Fitting a helical minibinder to a bacterial exoribonuclease domain

A binder at this site has to cover hydrophobic side chains on several helices and a neighboring sheet while accommodating the arginines around them. Burying a charge costs water contacts, and adding bulk helps only where there is room. The target is a bacterial exoribonuclease phosphorolytic domain-containing protein, and the binder has 68 residues. All structures and binding outcomes here are computed predictions, with no laboratory measurement behind them.

Target sequence: MDRPSGRAPDELRKVTITPNFTKHAAASVLIEFGETKVICTASVEDSVPGFMRGQGRGWVTAEYGMLPGATHSRVDREAARGKQSGRTVEIQRLIGRSLRAVVDLNKLGERTIRIDCDVIQADGGTRTASITGGSVALADAILQVAPEAFIGLVGRYRWGCSRAFQ

Starting binder: DDDEMVEVVFRLFSVMLDDEIDDKEEKIRLLRDILDMAKALFDYYRVSEEAREKFRERFERIRERIRR

A model of the two together, with the target as the first chain:
């Protein structure tokens, strides 16, 4: 009897990151984890929430949603219902917490980066795909305004920046 | 640098693991997704094989702890 937990690294799903997928946001990414597909955008605002103003620190926040046709059974747009479900709120909070873990908010300055993750096709792992694509969009936006604020890119930008932006 | 990108991946998934239910099977499924995340980021940022080996060693210790 084969055990399900015995899979090798070559059993990983095909993963694809397509940057600059849209043209208006400061950064945009299509992330594909197999058949799961999420569009992630980053928008930069030159302000922070009121309770943070004057502290010299930035903010990162996330929103999460799903197209009605993203699942095998259509789900109504939450905007048409006027209220987000508890699950959507929990997911977007997780995305925000995860993304803040990789940003030095003091180096970001008094800016807010808003990450919008929109699932266009769901086939498992939408939260992980959103965090993956969101982190790339976040990094791309940060490179434009405060390159040392994203932990993983400072050295890479100076030595291999063309590869990151292929 | 590449070591910082490995740290990025661990920071991202540490928050995700803290948010998981006590269900062992669900944690194991999340670990599979985290491997997909690491592959995607390491391929995109062209992280060296040396740094990927450091990731794999640390990741495997976490996976063994969860599987117990």
């Amino acid at each position: 009897m084969d055990r399900p937990s015995g899979r090798a690294p070559d059993e990983l799903r095909k993963v694809t990151i397509t940057p600059n997928f849209t043209k208006h946001a400061a950064a945009s990414v299509l992330i594909e984890f197999g058949e799961t597909k999420v569009i992630c955008t980053a928008s930069v605002e030159d302000s922070v929430p009121g309770f943070m103003r004057g502290q010299g620190r930035g903010w990162v926040t996330a929103e999460y949603g799903m197209l009605p046709g993203a699942t095998h059974s259509r789900v109504d747009r939450e905007a048409a219902r006027g209220k987000q479900s508890g699950r959507t709120v929990e997911i977007q909070r997780l995305i925000g917490r995860s993304l803040r873990a990789v940003v030095d908010l003091n180096k970001l300055g008094e800016r807010t980066i808003r990450i919008d993750c929109d699932v266009i096709q769901a086939d498992g792992g939408t939260r992980t795909a959103s965090i993956t694509g969101g982190s790339v969009a976040l990094a791309d936006a940060i490179l434009q305004v405060a390159p040392e604020a994203f932990i993983g890119l400072v050295g890479r930008y100076r030595w291999g920046c063309s590869r990151a932006f292929q | 640098d590449d070591d910082e990108m490995v740290e990025v991946v661990f920071r991202l998934f540490s928050v995700m693991l803290d948010d998981e239910i006590d269900d062992k099977e669900e944690k194991i499924r999340l670990l599979r997704d985290i491997l997909d995340m690491a592959k995607a980021l390491f391929d995109y940022y062209r992280v060296s094989e040396e740094a990927r080996e450091k990731f794999r060693e640390r990741f495997e210790r976490i996976r063994e702890r969860i599987r117990r």

The binder's first helix lies along the target's Arg97 to Val102, and its second runs from the target's Arg13 toward Val136. Each round mutates the template, the best design so far, and is compared with it. Mutations are always in the binder, and the contact partners named belong to the target.

Round 1. What does R11K+L30N+R32E+K39R do? Arg11 hydrogen bonds to the Ala101 backbone and touches Val102 and Ile151. Lys39 meets the target's Leu12 and Val15, while Leu30 and Arg32 make little or no contact.

Result: Predicted binding is unchanged, and the template stays. Lys11 keeps only Ala101, but Glu32 forms a salt bridge with Arg3 and Arg39 bonds to the Arg13 backbone. Gains and losses may cancel.

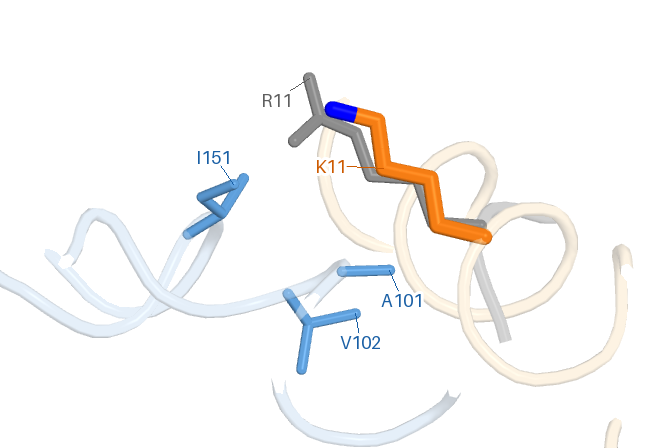
R11K near target Ala101, Val102 and Ile151, with the old side chain gray, the new one orange and target residues blue. In every panel, a dashed line is a polar contact in that particular model; only those that persist from model to model count as bonds in the text.

Round 2. How does D1S+D36E+A40G fare? In the second helix, Asp36 binds Arg13 by a salt bridge and a backbone hydrogen bond and touches Phe33. Ala40 rests on the target's Val15, and Asp1 grazes Gly152.

Result: The set is predicted to improve binding, and all three mutations enter the template. The longer Glu36 keeps those contacts and also reaches the target's Leu12. Gly40 only brushes the strand, perhaps letting the helix settle more easily, but no mutation can be credited alone.

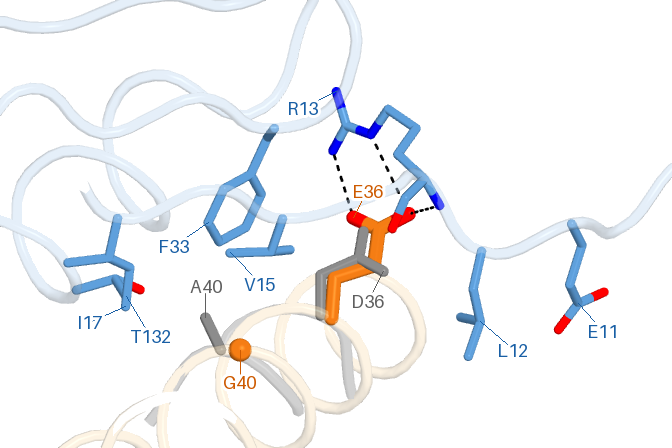
D36E and A40G with target Leu12, Arg13, Val15, Ile17 and Phe33.

Round 3. What follows from R11H+V15Q+E36H+L41F? Arg11 bonds to Ala101, binder Val15 lies against Arg97 and Ser98, Glu36 pairs with Arg13, and Leu41 touches Thr132.

Result: The mutations are predicted to be tolerated, without displacing the template. In a shifted pose, Gln15 hydrogen bonds to Arg97 and Phe41 extends to Val136. His36 bonds to the Asp10 and Arg13 backbones, which may offset the lost salt bridge.

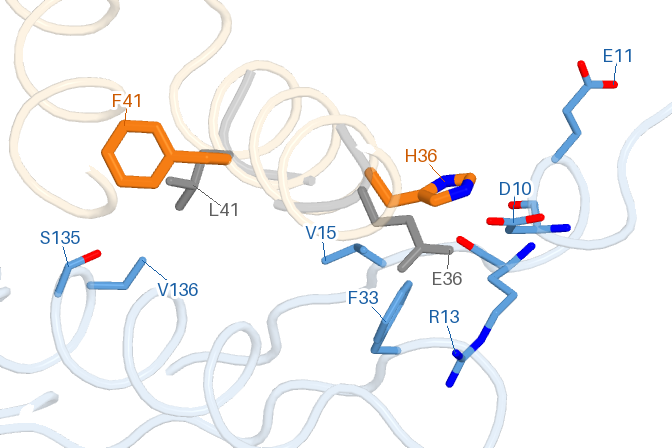
E36H and L41F with target Asp10, Arg13, Phe33 and Val136.

Round 4. What is the effect of S1V+M16Y+D33L+M37Y? Met16 touches Leu94, Thr128 and Ile131, Asp33 pairs with Arg13, and Met37 covers Thr128 and Thr132. Ser1 is peripheral.

Result: Predicted binding holds level, so the template stands. Tyr37 reaches the target's Val15, Ile31 and Phe33 and bonds to the Gly125 and Ala129 backbones. The pose shifts, however, and the Asp33 salt bridge and the Arg11 hydrogen bond disappear, possibly cancelling the gain.

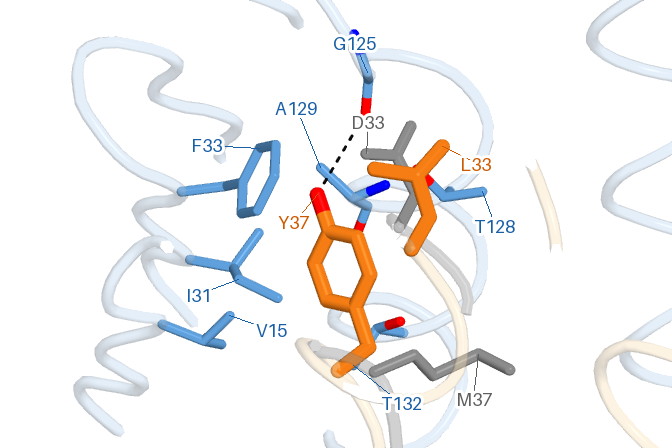
M37Y and D33L with target Ile31, Phe33, Gly125, Thr128 and Ala129.

Round 5. How does D2L+V15Y+R32M+I34D compare? Binder Val15 sits against Arg97 and Ser98, Ile34 grazes Thr128, and Asp2 and Arg32 contribute little contact.

Result: The variant is inferior by the score and is dropped. Tyr15 takes up Leu94 and Ile131 as the pose shifts, and Met16 loses both, along with Thr128. The ring may crowd out its neighbor. Asp34 hydrogen bonds to Thr128, though a charge there could also weaken the binder's own packing.

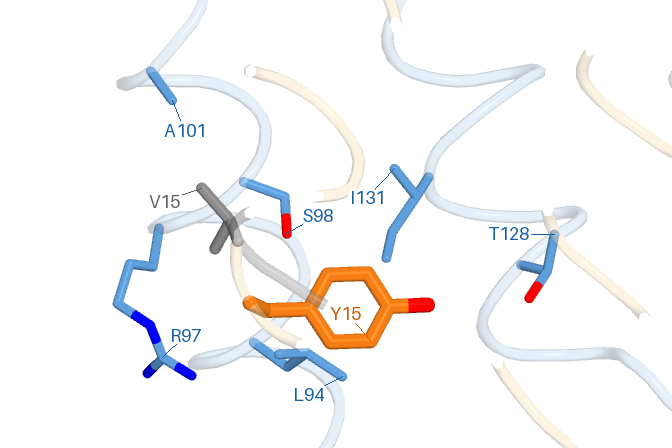
V15Y with target Leu94, Arg97, Ser98 and Ile131.

Round 6. What happens with L12K+L41I+Y44E? Binder Leu12 nestles among Ser98, Leu99, Val102 and Ile131. Leu41 touches Thr132, and Tyr44 covers Ile17, Pro19 and Val136.

Result: Predicted binding is sharply reduced, and the template is kept. In an altered pose, Lys12 hydrogen bonds to Ser135 but leaves Leu99 and Val102, while Glu44 finds no steady partner. Charges replace two hydrophobic contacts, and either could be costly.

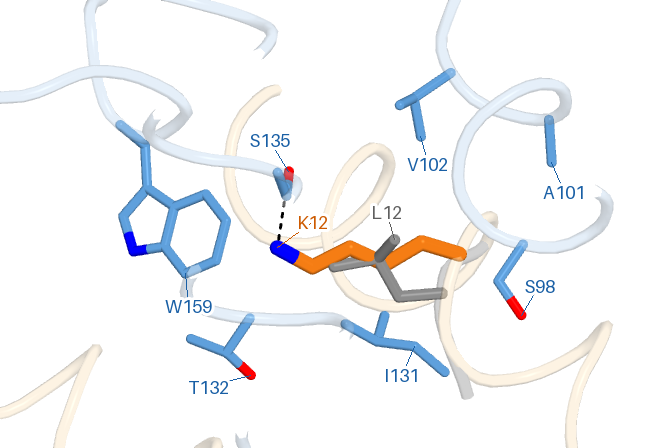
L12K with target Ser98, Val102, Ile131, Ser135 and Trp159.

Round 7. Where does S1V+R11I+D19H lead? Ser1 skims Arg156, Arg11 bonds to the Ala101 backbone, and Asp19 pairs with Arg97 while lying near the like-charged Glu90.

Result: The score is about the same, and nothing is carried forward. Ile11 touches Ala101 and Val102 without a hydrogen bond, suggesting that bond is dispensable. His19 hydrogen bonds to Arg97, and relief from Glu90 may repay the lost salt bridge.

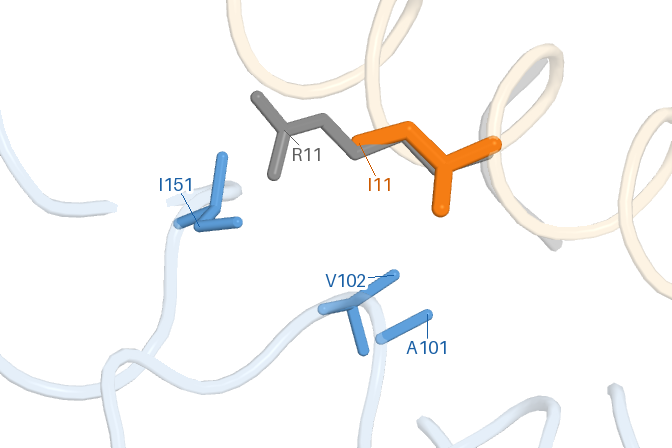
R11I with target Ala101, Val102 and Ile151.

Round 8. What comes of L12G+R32Q+E36K+Y45F? Binder Leu12 fills the pocket by Val102 and Ile131, Glu36 pairs with Arg13, Tyr45 touches Val136, and Arg32 grazes the Glu11 loop.

Result: The set is predicted to be very damaging and is discarded. Phe45 keeps Val136, but Gly12 has no side chain for the pocket. The pose shifts, and both Lys36 and Asp33 are left without salt bridges to Arg13. The empty pocket and reversed charge are both plausible causes.

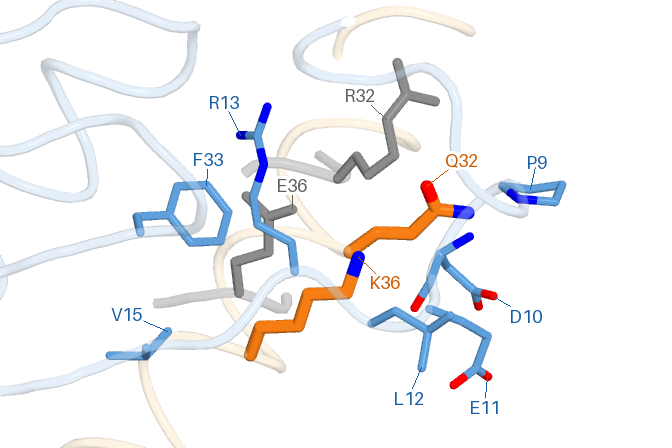
E36K and R32Q with target Glu11, Leu12, Arg13 and Phe33.

Round 9. How does the second helix take M37F+Y44F+Y45R? Met37 covers Thr128 and Thr132, Tyr44 spans Ile17, Pro19 and Val136, and Tyr45 also meets Val136.

Result: These mutations are predicted to impair binding, so the template remains. Phe44 keeps the tyrosine's partners, but Arg45 only skims Val136. Phe37 reaches the sheet in a shifted pose, without the hydrogen bonds Tyr37 makes in round 4. That difference or the weaker cover of Val136 may be responsible.

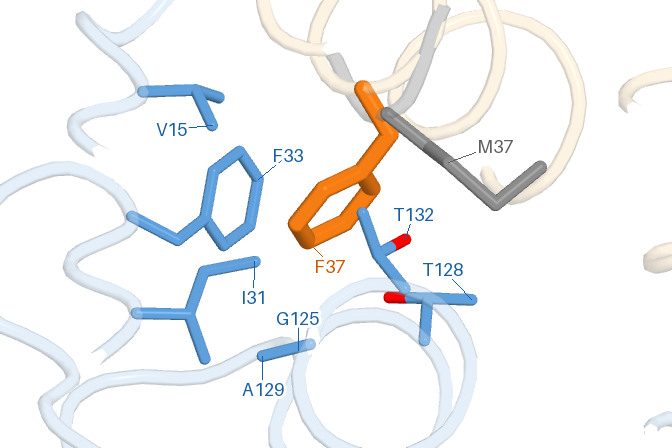
M37F with target Val15, Ile31, Phe33, Thr128 and Thr132.

Round 10. What does L12V+D33V+I34W+E36Q bring? Binder Leu12 spans the pocket from Ser98 to Ile131, Asp33 and Glu36 both pair with Arg13, and Ile34 brushes Thr128.

Result: Far inferior by the score, this variant is set aside. Val12 reaches only Ile131, Trp34 has no steady partner, and neither salt bridge survives. Valine may be too short for the pocket, although the lost charges confound that reading.

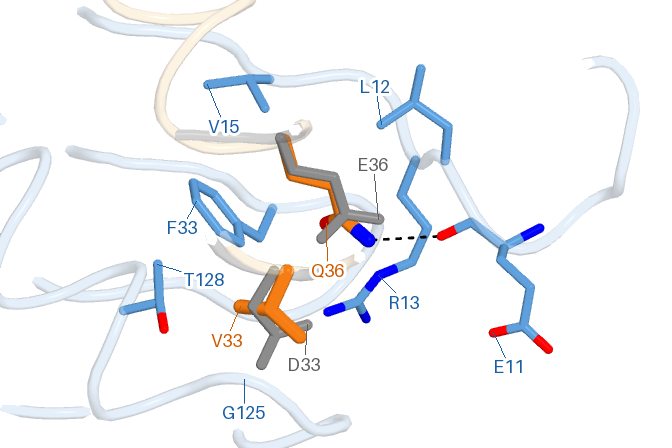
E36Q and D33V with target Leu12, Arg13, Phe33 and Thr128.

Round 11. What about D33P+I34V+G40Y+Y44H? Asp33 pairs with Arg13, Ile34 grazes Thr128, Gly40 passes the target's Val15 and Ile17, and Tyr44 covers Ile17, Pro19 and Val136.

Result: Predicted binding falls steeply, leaving the template in place. The binder adopts a different pose, with Tyr40 taking over Tyr44's patch and His44 pushed toward Asp140. A ring probably cannot fit at position 40 in the old pose, and proline may also distort the helix.

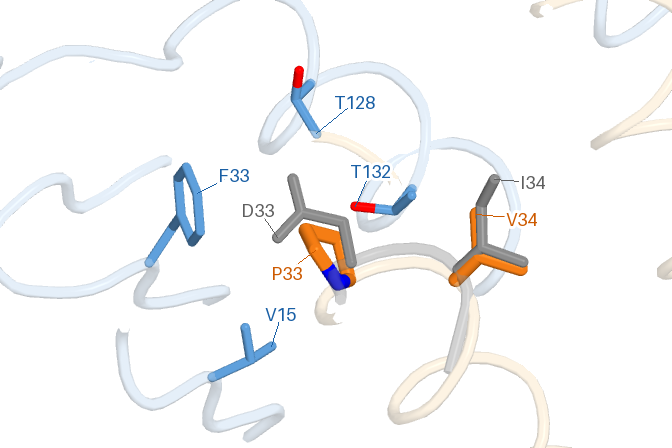
D33P and I34V with target Val15, Phe33, Thr128 and Thr132, the old binder overlaid on the new pose.

Round 12. How does V8M+R11F+V15I+M37W perform? Val8 touches Val102 and Phe150, Arg11 bonds to Ala101, binder Val15 meets Arg97 and Ser98, and Met37 covers Thr128 and Thr132.

Result: The combination is predicted to impair binding severely and is not kept. Trp37 reaches the sheet and bonds to Thr128, but the pose shifts. Met8 loses Phe150, Phe11 makes only glancing contact, and Met16 leaves Ile131. Together the substitutions may unseat the first helix.

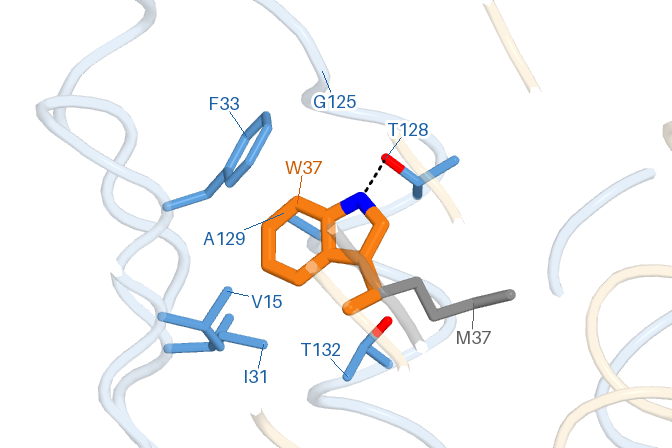
M37W with target Val15, Ile31, Phe33, Thr128 and Thr132.

Round 13. What is the outcome of E4D+R11M+D33N? Glu4 grazes Gly152, Arg11 bonds to Ala101, and Asp33 pairs with Arg13 beside Thr128.

Result: All three together are predicted to be tolerated, and the template stays. In a shifted pose, Met11 touches Ala101 and Ile151, and Asn33 meets the target's Phe33 and Thr128. Glu36 may be enough to satisfy Arg13.

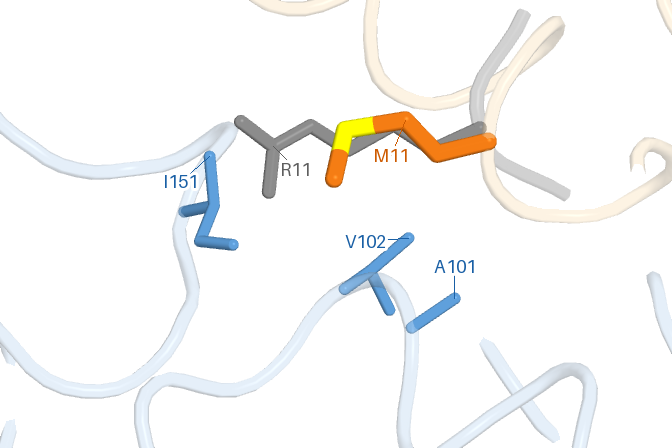
R11M with target Ala101, Val102 and Ile151.

Round 14. What does E4K+R11T+R32A do? Glu4 skims Gly152, Arg11 contacts Ala101 and Val102, and Arg32 brushes the target's Glu11 and Leu12.

Result: Predicted binding is unchanged, as is the template. Thr11 keeps both partners, Lys4 rests on Gly152, and Ala32 stays marginal. These positions appear to have little need for a particular charge.

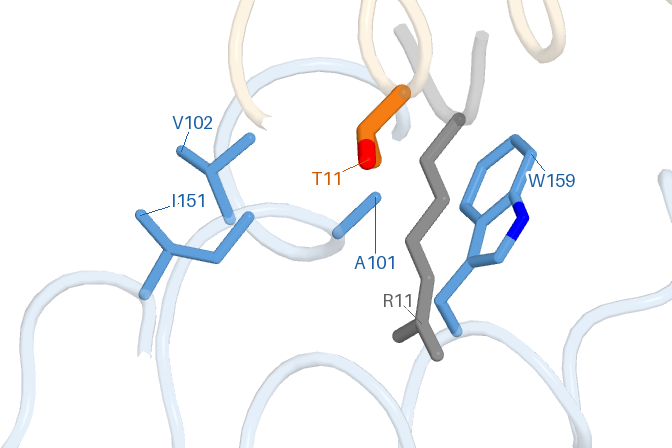
R11T with target Ala101, Val102, Ile151 and Trp159.

Round 15. How does L12D+D33L+L41N fare? Binder Leu12 occupies the Val102 and Ile131 pocket, Asp33 pairs with Arg13, and Leu41 touches Thr132.

Result: The set is predicted to be highly damaging and is dropped. No reliable pose emerges, so new contacts cannot be read. Since D33L is tolerated in round 4, suspicion falls on the polar replacements for the two leucines, especially a carboxylate facing a hydrophobic pocket.

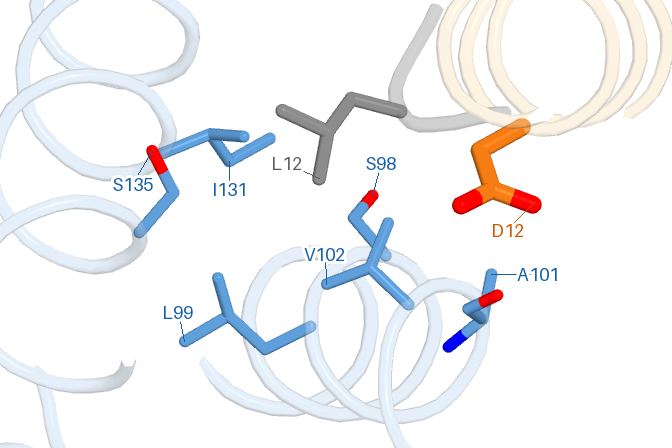
L12D overlaid on the earlier design's pose, with target Ser98, Leu99, Val102 and Ile131.

Round 16. What follows from E4D+V15T+R32G+E36M? Binder Val15 meets Arg97 and Ser98, Glu36 pairs with Arg13, and Glu4 and Arg32 make glancing contacts.

Result: The variant scores level with the template, which is retained. Thr15, shaped like valine, keeps its partners. Met36 lies against the target's Leu12, Arg13, Val15 and Phe33. Both salt bridges to Arg13 vanish, so hydrophobic contact can apparently stand in for them.

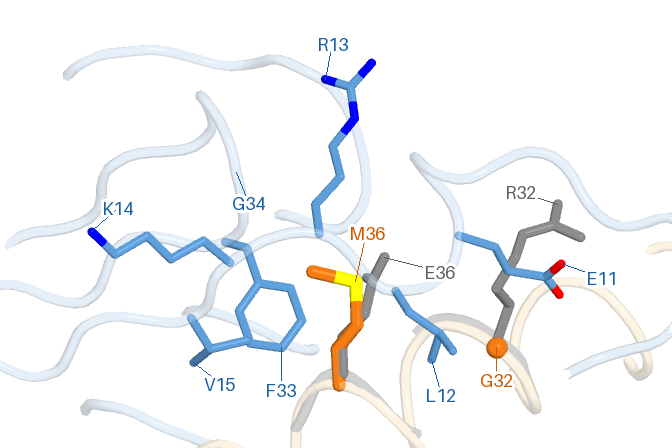
E36M and R32G with target Leu12, Arg13, Val15 and Phe33.

Round 17. What is the effect of V6I+E20A+E36D? Val6 and Glu20 have no steady partners, while Glu36 touches the target's Leu12, Arg13 and Phe33.

Result: The mutations are predicted to be tolerated but are not adopted. Asp36 keeps the salt bridge and backbone bond to Arg13, and Lys39 picks up the target's Leu12. This reversion suggests that glutamate's extra length does not by itself explain round 2.

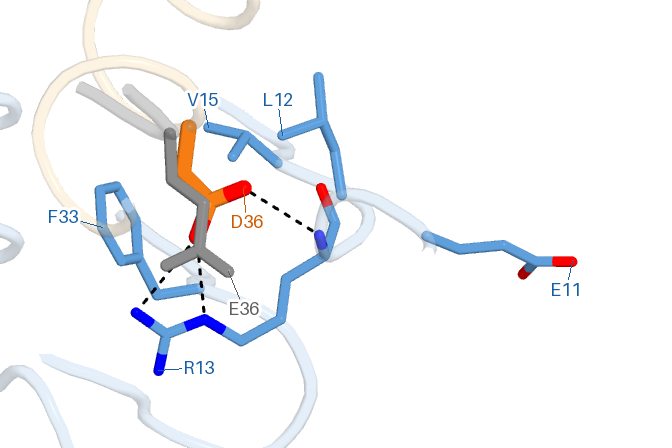
E36D with target Leu12, Arg13 and Phe33.

Round 18. How does E4F+L12R+L35M+L41A compare? Glu4 grazes Gly152, binder Leu12 sits by Val102 and Ile131, Leu35 touches the target's Leu12, and Leu41 meets Thr132.

Result: Predicted binding is greatly reduced, and the template holds. The pose shifts, and Arg12, like lysine before it, bonds to Ser135 and abandons Leu99 and Val102. Met35 and Ala41 lose the leucines' contacts. One hydrogen bond seems poor compensation for so much hydrophobic packing.

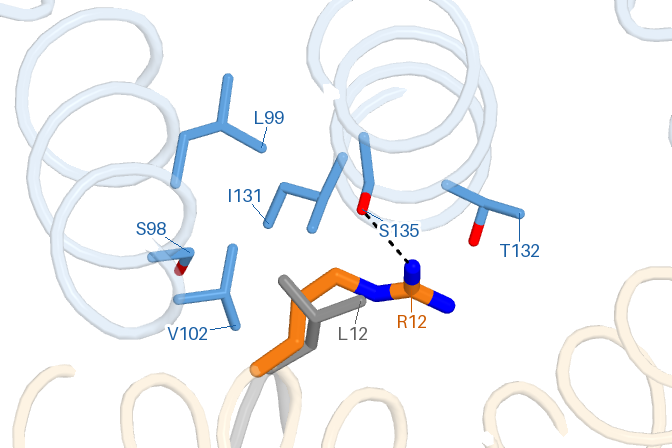
L12R with target Leu99, Val102, Ile131 and Ser135.

Round 19. What happens with E4G+L17Y+I21E+S48N? Glu4 skims Gly152, while binder Leu17, Ile21 and Ser48 have no steady target contact.

Result: The set is predicted to be advantageous and becomes the template. Gly4 only brushes Ile151 and Gly152, and the other three remain without partners. Elsewhere, Val8 and Arg11 gain Ile151, and Arg32 bonds to the Pro9 backbone. The helices may seat a little differently, but the mutated residues' own contacts do not explain the gain.

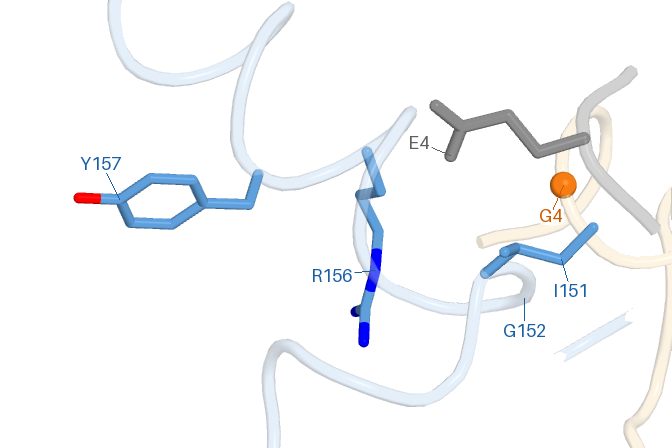
E4G with target Ile151, Gly152, Arg156 and Tyr157.

The best design overall carries D1S+E4G+L17Y+I21E+D36E+A40G+S48N, from rounds 2 and 19. It is superior to the start by the score, and its interface is predicted with confidence.

Final binder: SDDGMVEVVFRLFSVMYDDEEDDKEEKIRLLRDILEMAKGLFDYYRVNEEAREKFRERFERIRERIRR

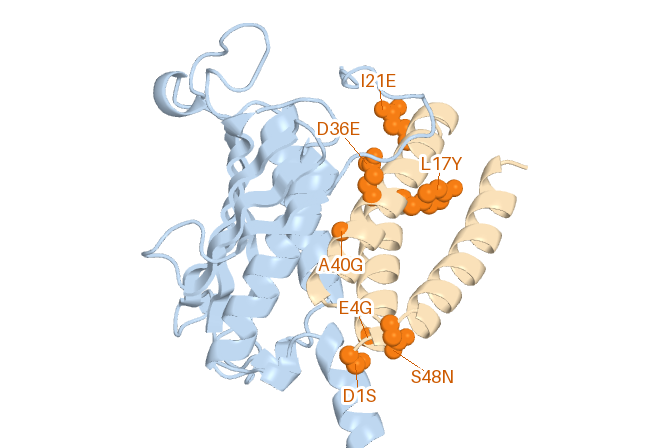
The final complex, with the target pale blue, the binder pale orange and side chains that differ from the start as orange spheres.

What does this target want from a binder? The predictions most strongly favor leucine at binder position 12, against the target's Val102 and Ile131. Every variant with a smaller or charged residue there fares far worse, although each carries other mutations too. Around it, the favored designs keep Val8 and Met16 for hydrophobic contact, a modest side chain at 15, and a partner for the target's Arg97 at 19. Position 11 accepts many side chains.

On the second helix, the predictions favor Met37 and Leu41 over the target's Thr128 and Thr132, a tiny residue at 40, and tyrosines at 44 and 45 over Val136 and its neighbors. Acids at 33 and 36 suit the target's Arg13, though neutral replacements can be tolerated. The predictions weigh against charges at 12, 44 or 45 and rings at 15 or 40, and an aromatic residue at 37 brings more contacts without any predicted gain.